# A nanobody against a CENP-V/GFA domain protein

A leucine on a strand of the target is the landmark of this site, and side chains from several parts of the starting nanobody gather around it. The target is a CENP-V/GFA domain-containing protein from Rhodospirillales. Nothing here rests on binding measurements: every structure and effect is a prediction.

Target sequence: MTYEGGCLCGAVRYRIEGEPLSAGYCHCRMCQRAAGAPVVAWVAFPRADFRFVRGQPDRFRASARAVRRFCSQCGTALTFEYSGDTGTVDVTIASLDDPGAAEPMYQIWTSSRIPWLHLEGSGPAYEGDAPGTPRN

Starting nanobody: DVQLQESGGGLVQAGGSLRLSCAASGSISSFRSMGWWRQAPGKEREFVARILFQSSIKLADSVKGRFTISIDSAENTLALQMNRLKPEDTAVYYCFAYGRRLYWGQGTQVTVSS

Co-folded model of the target and the binder:
């Protein structure tokens, strides 16, 4: 399966050759602030299946072990990775050319969910991380 | 760290069945997803099946109706039941588990003779 996507302005593009490992919503405060959104939908892929094919994203080191990549021209949030080589990359579903191809199946960090936001049909919800989430 | 060990591969005639197992050194309930990929000689790795949170299943179109993925919580194993095998199913089958990171098994050979 091939997935493609990129930022709003087109300066940064990526391609994935593979299948998602998981997809879910994150309500954590860092995701909310980094995207300027009440929640962010993420899809995880094996890192080896992912490559940038146009442009270079800028990066922000959210912690010693966490890196976010985004377009410096238009601000679109693109990826999240742990720097410790977990073998995976999370991609913002909304930056896919076809966001409908990756349906979120769970929610994490509902402990910081904004009270007026309600998501239906999104599977199990976790107050913190889902089982098996990488740790720092 | 987590170790994955596949078993159950072998030689089988077309139309036959095999059951692959993947044993994990840690609790399988600690993974977001587990599944199977395969790689035939000279080809790229191909998705076969995945189970998310021990309940949500996805199968590759090429194996739908023939393969079944399941978890045995008591045995702490992931299984792949392969029925109506075809020569095109010949490959090394790799178990994967996604949790703290992406973990891979070493693979088990499946050979389907015509």
């Amino acid at each position: 399966m091939t997935y493609e996507g990129g930022c709003l302005c087109g300066a940064v593009r990526y391609r994935i050759e593979g299948e998602p490992l998981s997809a879910g919503y994150c309500h954590c405060r860092m995701c909310q602030r980094a995207a300027g959104a009440p929640v962010v939908a993420w899809v995880a892929f094996p890192r080896a299946d992912f490559r940038f094919v146009r442009g270079q994203p800028d990066r922000f080191r959210a912690s010693a072990r966490a890196v976010r990549r985004f377009c410096s021209q238009c601000g679109t949030a693109l990826t999240f990775e742990y720097s410790g080589d977990t073998g995976t990359v999370d991609v913002t579903i909304a930056s896919l050319d076809d966001p409908g191809a990756a349906e979120p199946m769970y929610q994490i960090w509902t402990s910081s969910r904004i009270p007026w936001l309600h998501l239906e049909g999104s599977g199990p919800a976790y107050e913190g991380d889902a089982p098996g989430t990488p740790r720092n | 760290d987590v170790q994955l060990q596949e078993s159950g591969g072998g030689l089988v005639q077309a139309g036959g069945s095999l059951r692959l197992s993947c044993a994990a050194s840690g609790s399988i309930s600690s993974f977001r997803s587990m599944g199977w990929w395969r790689q035939a000689p000279g080809k790229e790795r191909e998705f076969v099946a995945r189970i998310l949170f021990q309940s949500s299943i996805k199968l590759a179109d090429s194996v739908k109706g023939r393969f079944t993925i399941s978890i045995d919580s008591a045995e702490n194993t992931l299984a792949l039941q392969m029925n109506r095998l075809k020569p095109e199913d010949t490959a090394v089958y790799y178990c994967f588990a996604y949790g703290r990171r992406l973990y891979w098994g070493q693979g088990t050979q499946v050979t389907v003779s015509s």

Numbering runs sequentially along each chain, without an antibody numbering scheme. At the outset, binder F96, Y98 and L102 in CDR3 lie against that leucine, target L21. Binder R32 in CDR1 and F53 in CDR2 meet target Y106. Each variant is compared with the working design, the best one so far.

## CDR3 and the neighbouring loops

Does G99N improve the binder's predicted affinity? Yes, it improves, and this variant becomes the working design. Glycine 99 in CDR3 only grazes the target loop from G132 to P134. Asparagine hydrogen bonds to T133 and to the backbone of P131 and G132. Binder R100 also gains contacts with target Y82 and T88, while binder S30 loses its backbone bond to G132. A small amide suits a loop with exposed backbone groups, which probably explains the gain.

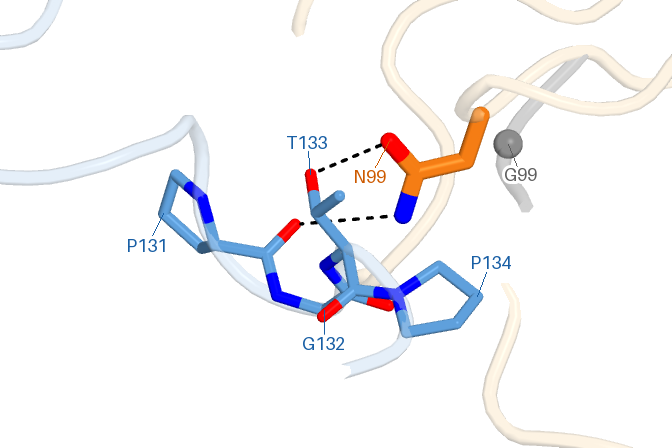
G99N beside target P131, G132, T133 and P134, with the old side chain gray, the new one orange and target residues blue. Only one of the repeated predictions is pictured each time, with dashes for its possible hydrogen bonds; a bond that most other predictions lack is treated as absent in the text.

Do R32Y and R50E give better predicted affinity than the working design has? No, far poorer, and no reliable binding pose emerges. Binder R32 has been hydrogen bonding to target Y106 and T133 and forming a salt bridge with D129, while R50 in CDR2 only brushes target P20 and L21. An acid at 50 might sit badly near target E19, but the two swaps cannot be judged separately.

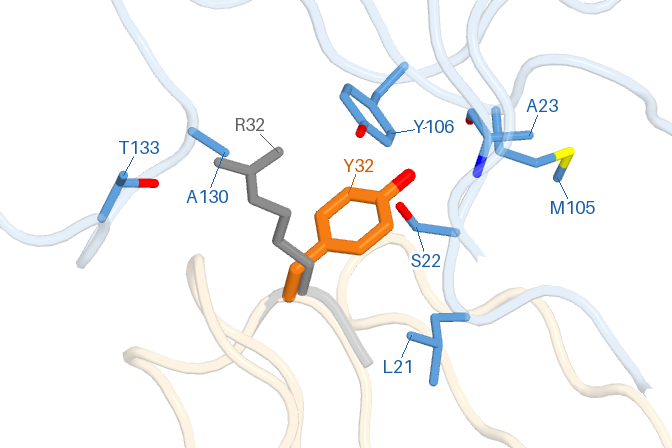
R32Y laid onto the earlier pose, near target S22, M105, Y106, A130 and T133.

Is predicted binding preserved with R100H and L102S? No, it is greatly reduced, and the model cannot place the binder with confidence. In the working design, binder R100 rests against target Y82 and T133, and L102 covers target L21 and P46. Histidine lacks arginine's reach and serine offers little nonpolar surface, so either could be responsible.

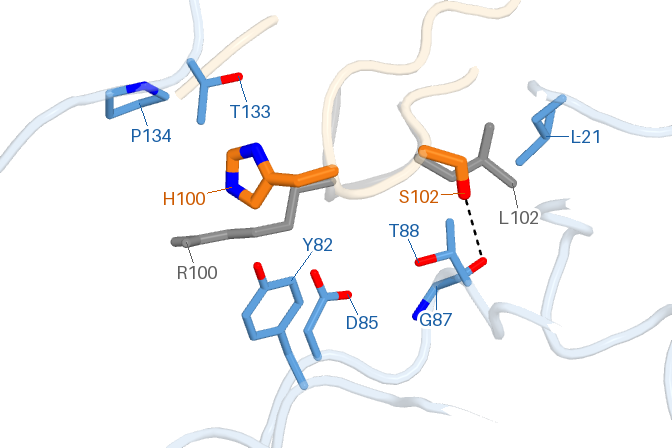
R100H and L102S among target L21, Y82, T88 and T133.

Would S30R with Y98K improve affinity? No, the computed affinity drops sharply. Position 30 in CDR1 only skims target P131 and G132 with either side chain. Lysine 98 keeps the tyrosine's contacts with target L21, A44 and T88 but loses S22, and binder N99 and R100 each give up a hydrogen bond. The likelier cause is a charged, flexible chain replacing a ring on a largely nonpolar patch, though this is not isolated.

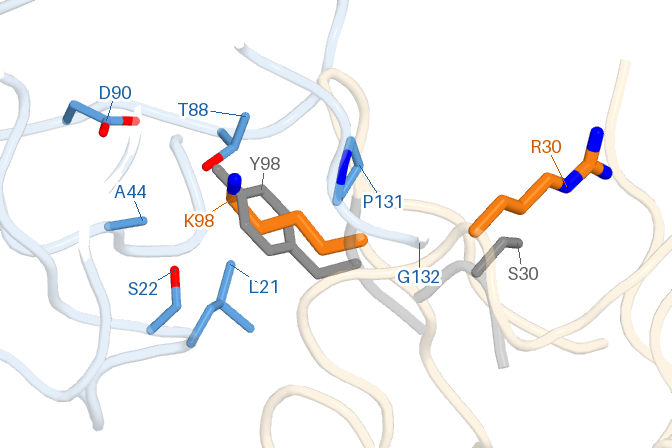
Y98K and S30R with target L21, S22, A44, T88, P131 and G132.

## Around target Y106 and L21

Does F53Y with L102Q beat the working design? No, its predicted affinity is far poorer. Tyrosine 53 stays on target Y106 and trades Y126 for P124. Glutamine 102 still touches target L21 and now reaches T88 and the G87 backbone, but it loses P46 and the backbone hydrogen bond with T86. A polar amide may be a poor cover for this patch, although the added hydroxyl at 53 could also matter.

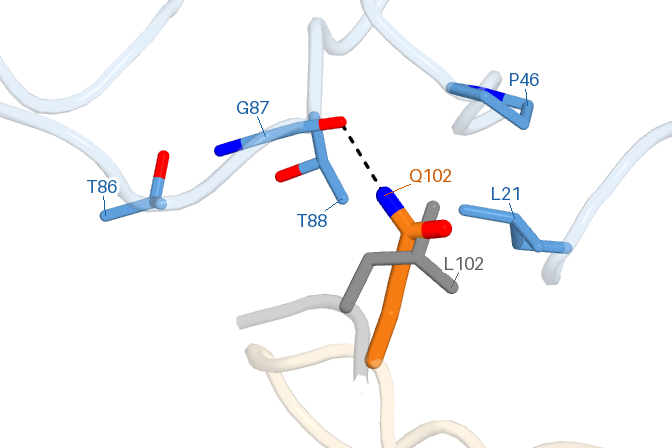
L102Q beside target L21, P46, T86, G87 and T88.

Is binding preserved with R32F and L52F? In the prediction it is preserved and improved, and both swaps join the working design. Phenylalanine 32 gives up arginine's hydrogen bonds and salt bridge to lie against target S22, Y106, Y126 and A130. Phenylalanine 52 keeps target M105 and shifts from S22 to L21. Binder F53 gains target M105 and P124. This face seems to reward aromatic packing enough to offset the lost polar bonds, though neither swap can take the credit alone.

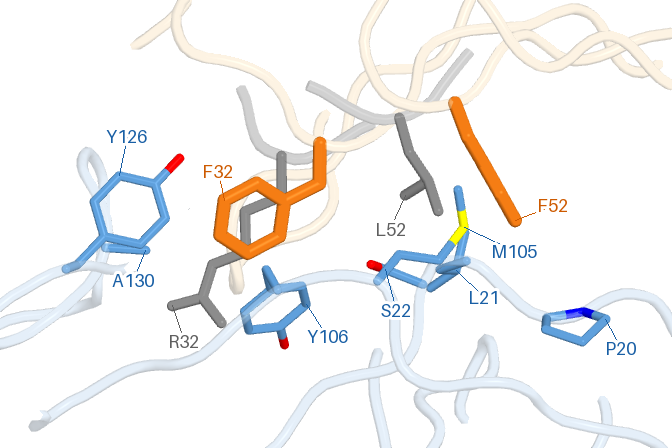
R32F and L52F against target L21, S22, M105, Y106, Y126 and A130.

Can F53M with L102Q improve affinity? No, predicted affinity falls steeply. Binder F53 spans target M105, Y106 and P124, whereas methionine holds only P124. Glutamine 102 hydrogen bonds to target G87 and T88 but again loses P46 and the T86 backbone bond. Binder R100 also loses a salt bridge with target D90. The new polar bonds apparently cannot make up for thinner packing at both positions.

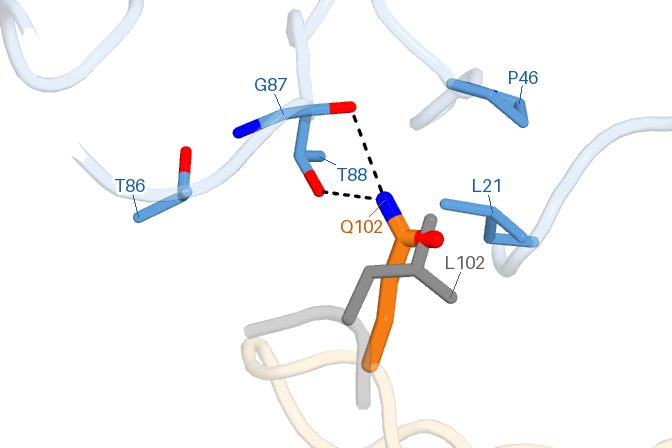
L102Q with target L21, P46, T86, G87 and T88.

## The CDR1 edge and the CDR3 contact patch

Do I28L and S30K give better affinity? No, it is computed to be about equal, so the working design stands. Binder position 28 makes no lasting target contact with either side chain, and lysine 30 merely brushes target P131 where serine had no consistent partner. Both probably lie too far out to matter much.

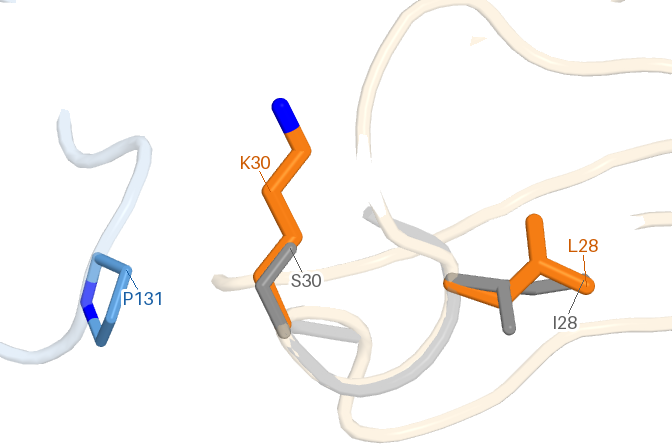
S30K and I28L, with target P131.

Is binding preserved with L102I alone? No, predicted binding is reduced. Isoleucine keeps target L21, T88 and the T86 backbone bond, but exchanges P46 for G87. In the binder framework, W37 also loses target P46 and K58 its packing against E19. Since both residues are nonpolar and equal in size, shape seems to matter: branching nearer the backbone may keep isoleucine from reaching P46.

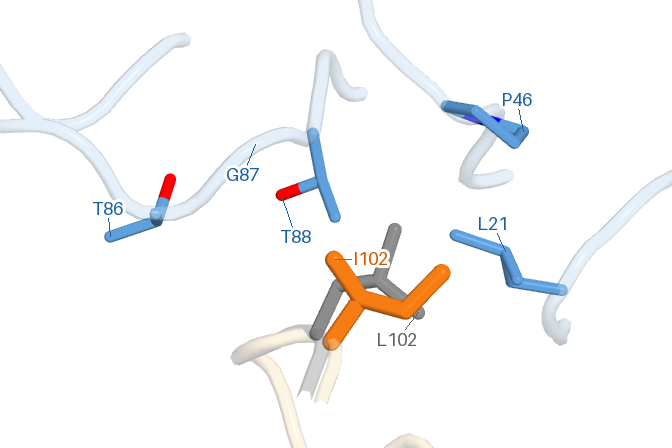
L102I among target L21, P46, T86, G87 and T88.

## Where CDR2 and CDR3 meet the target

Does F53I with L102Q improve affinity? No, the modelled affinity drops a long way. Isoleucine 53 leaves target M105 and Y106 and hardly reaches P124, while glutamine 102 again trades P46 and T86 for bonds to G87 and T88. Binder F32 loses target S22 and F52 loses L21, suggesting a looser aromatic cluster. Every L102Q variant also changes position 53, so their shares remain unknown.

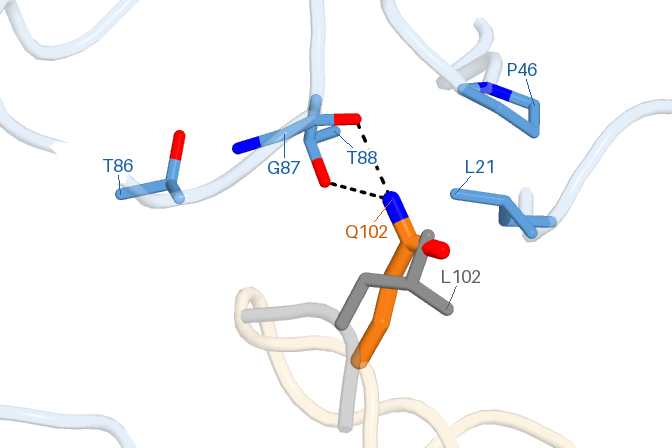
L102Q next to target L21, P46, T86, G87 and T88.

Do F53R and N99R outperform the working design? No, predicted affinity is much poorer. Arginine 53 moves off target M105, Y106 and P124 toward Y126 and P131. Arginine 99 loses asparagine's hydrogen bond to the P131 backbone. Binder R100 loses its salt bridge with target D90 and comes near the like-charged target R65. Long cationic chains seem ill suited to one or both positions.

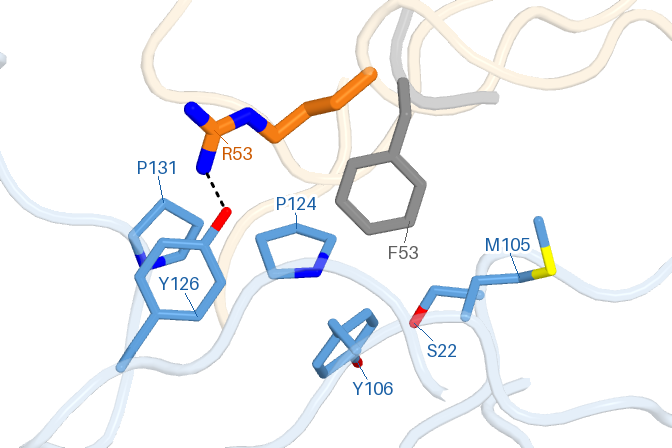
F53R with target M105, Y106, P124, Y126 and P131.

Does binding survive F52N, S56G, Y98V and R100L? No, it is predicted to be greatly reduced, with no dependable pose. Binder S56 scarcely touches target M105, but the other swaps remove the F52 ring from target L21 and M105, the Y98 ring from L21, S22, A44 and T88, and the R100 charge from D90. Any of these losses could contribute.

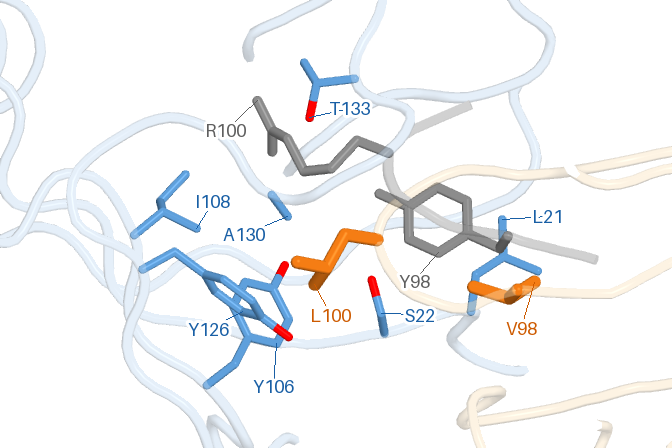
R100L and Y98V, with target L21, S22, Y106, Y126 and T133.

## Inside and outside the contact surface

Does I28L by itself improve affinity? No, predicted affinity is steady, and the swap is not kept. Neither side chain holds a target contact. Binder W37 loses target P46 and N99 its bond to P131 without evident cost, a reminder that individual modelled contacts can come and go.

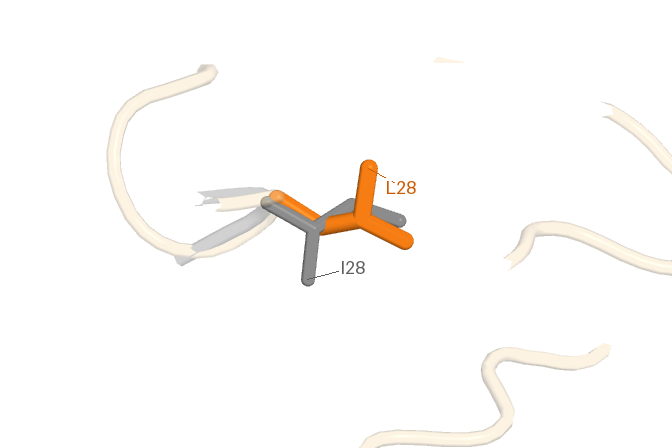
I28L, with no target residue close enough to be drawn.

Do F52V, Y98I, R100L and L102V give better affinity? No, it is predicted to be far poorer, and no credible pose is found. Binder F52, Y98 and L102 all touch target L21 in the working design, and each becomes smaller, while leucine 100 cannot pair with target D90. Nonpolar character alone is apparently not enough, though no single swap can be blamed.

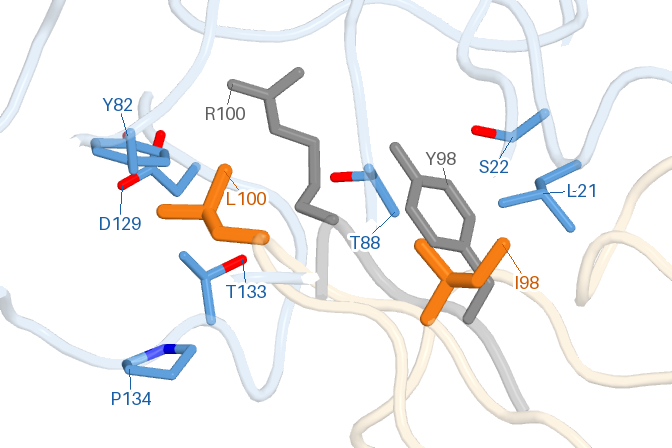
R100L and Y98I, with target L21, S22, Y82, T88, D129 and T133.

Is binding preserved with I28L, M34L, S56E and F96W? It is predicted to be preserved and improved, and all four swaps are kept. Binder positions 28 and 34 stay clear of the target before and after. Glutamate 56 lies against target M105, which serine only grazes, and tryptophan 96 sets a larger ring against target L21. Fuller packing may explain the gain. I28L alone is neutral, and the other swaps are not separated.

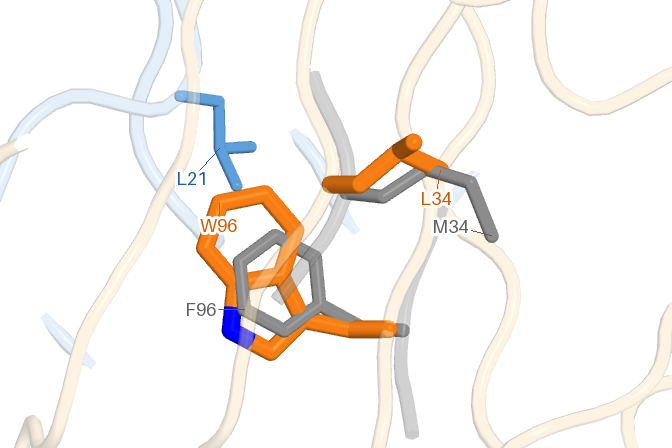
F96W and M34L, with target L21.

## What the target asks of a binder

That variant is the best overall, with a confidently modelled interface and far better predicted binding than the start. It carries I28L, R32F, M34L, L52F, S56E, F96W and G99N.

Final nanobody: DVQLQESGGGLVQAGGSLRLSCAASGSLSSFFSLGWWRQAPGKEREFVARIFFQSEIKLADSVKGRFTISIDSAENTLALQMNRLKPEDTAVYYCWAYNRRLYWGQGTQVTVSS

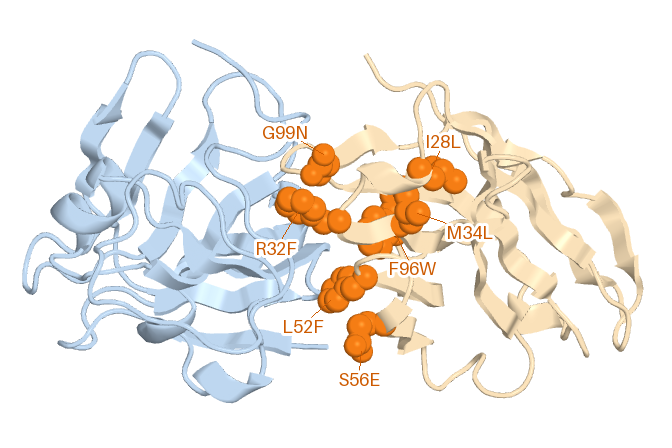
The final complex, with the target pale blue, the binder pale orange and side chains that differ from the start as orange spheres.

The predictions favor surrounding target L21 with large side chains: rings at binder positions 52, 96 and 98, and leucine at 102, which also reaches target P46. They favor phenylalanines at binder 32 and 53 against target Y106 and its surroundings, with E56 alongside M105.

Around this core, they favor asparagine at binder 99 for the target P131 backbone and arginine at 100 for target D90 and D129. Binder K58 and R45 add salt bridges with target E19 and D49, though neither is varied. The swaps tried at binder 28 and 30 offer no clear gain.

The predictions disfavor isoleucine at binder 102, and combinations that shrink the core side chains, make them polar or remove R100. Only G99N, L102I and I28L are tested singly, so the other preferences are inferred from swaps made together.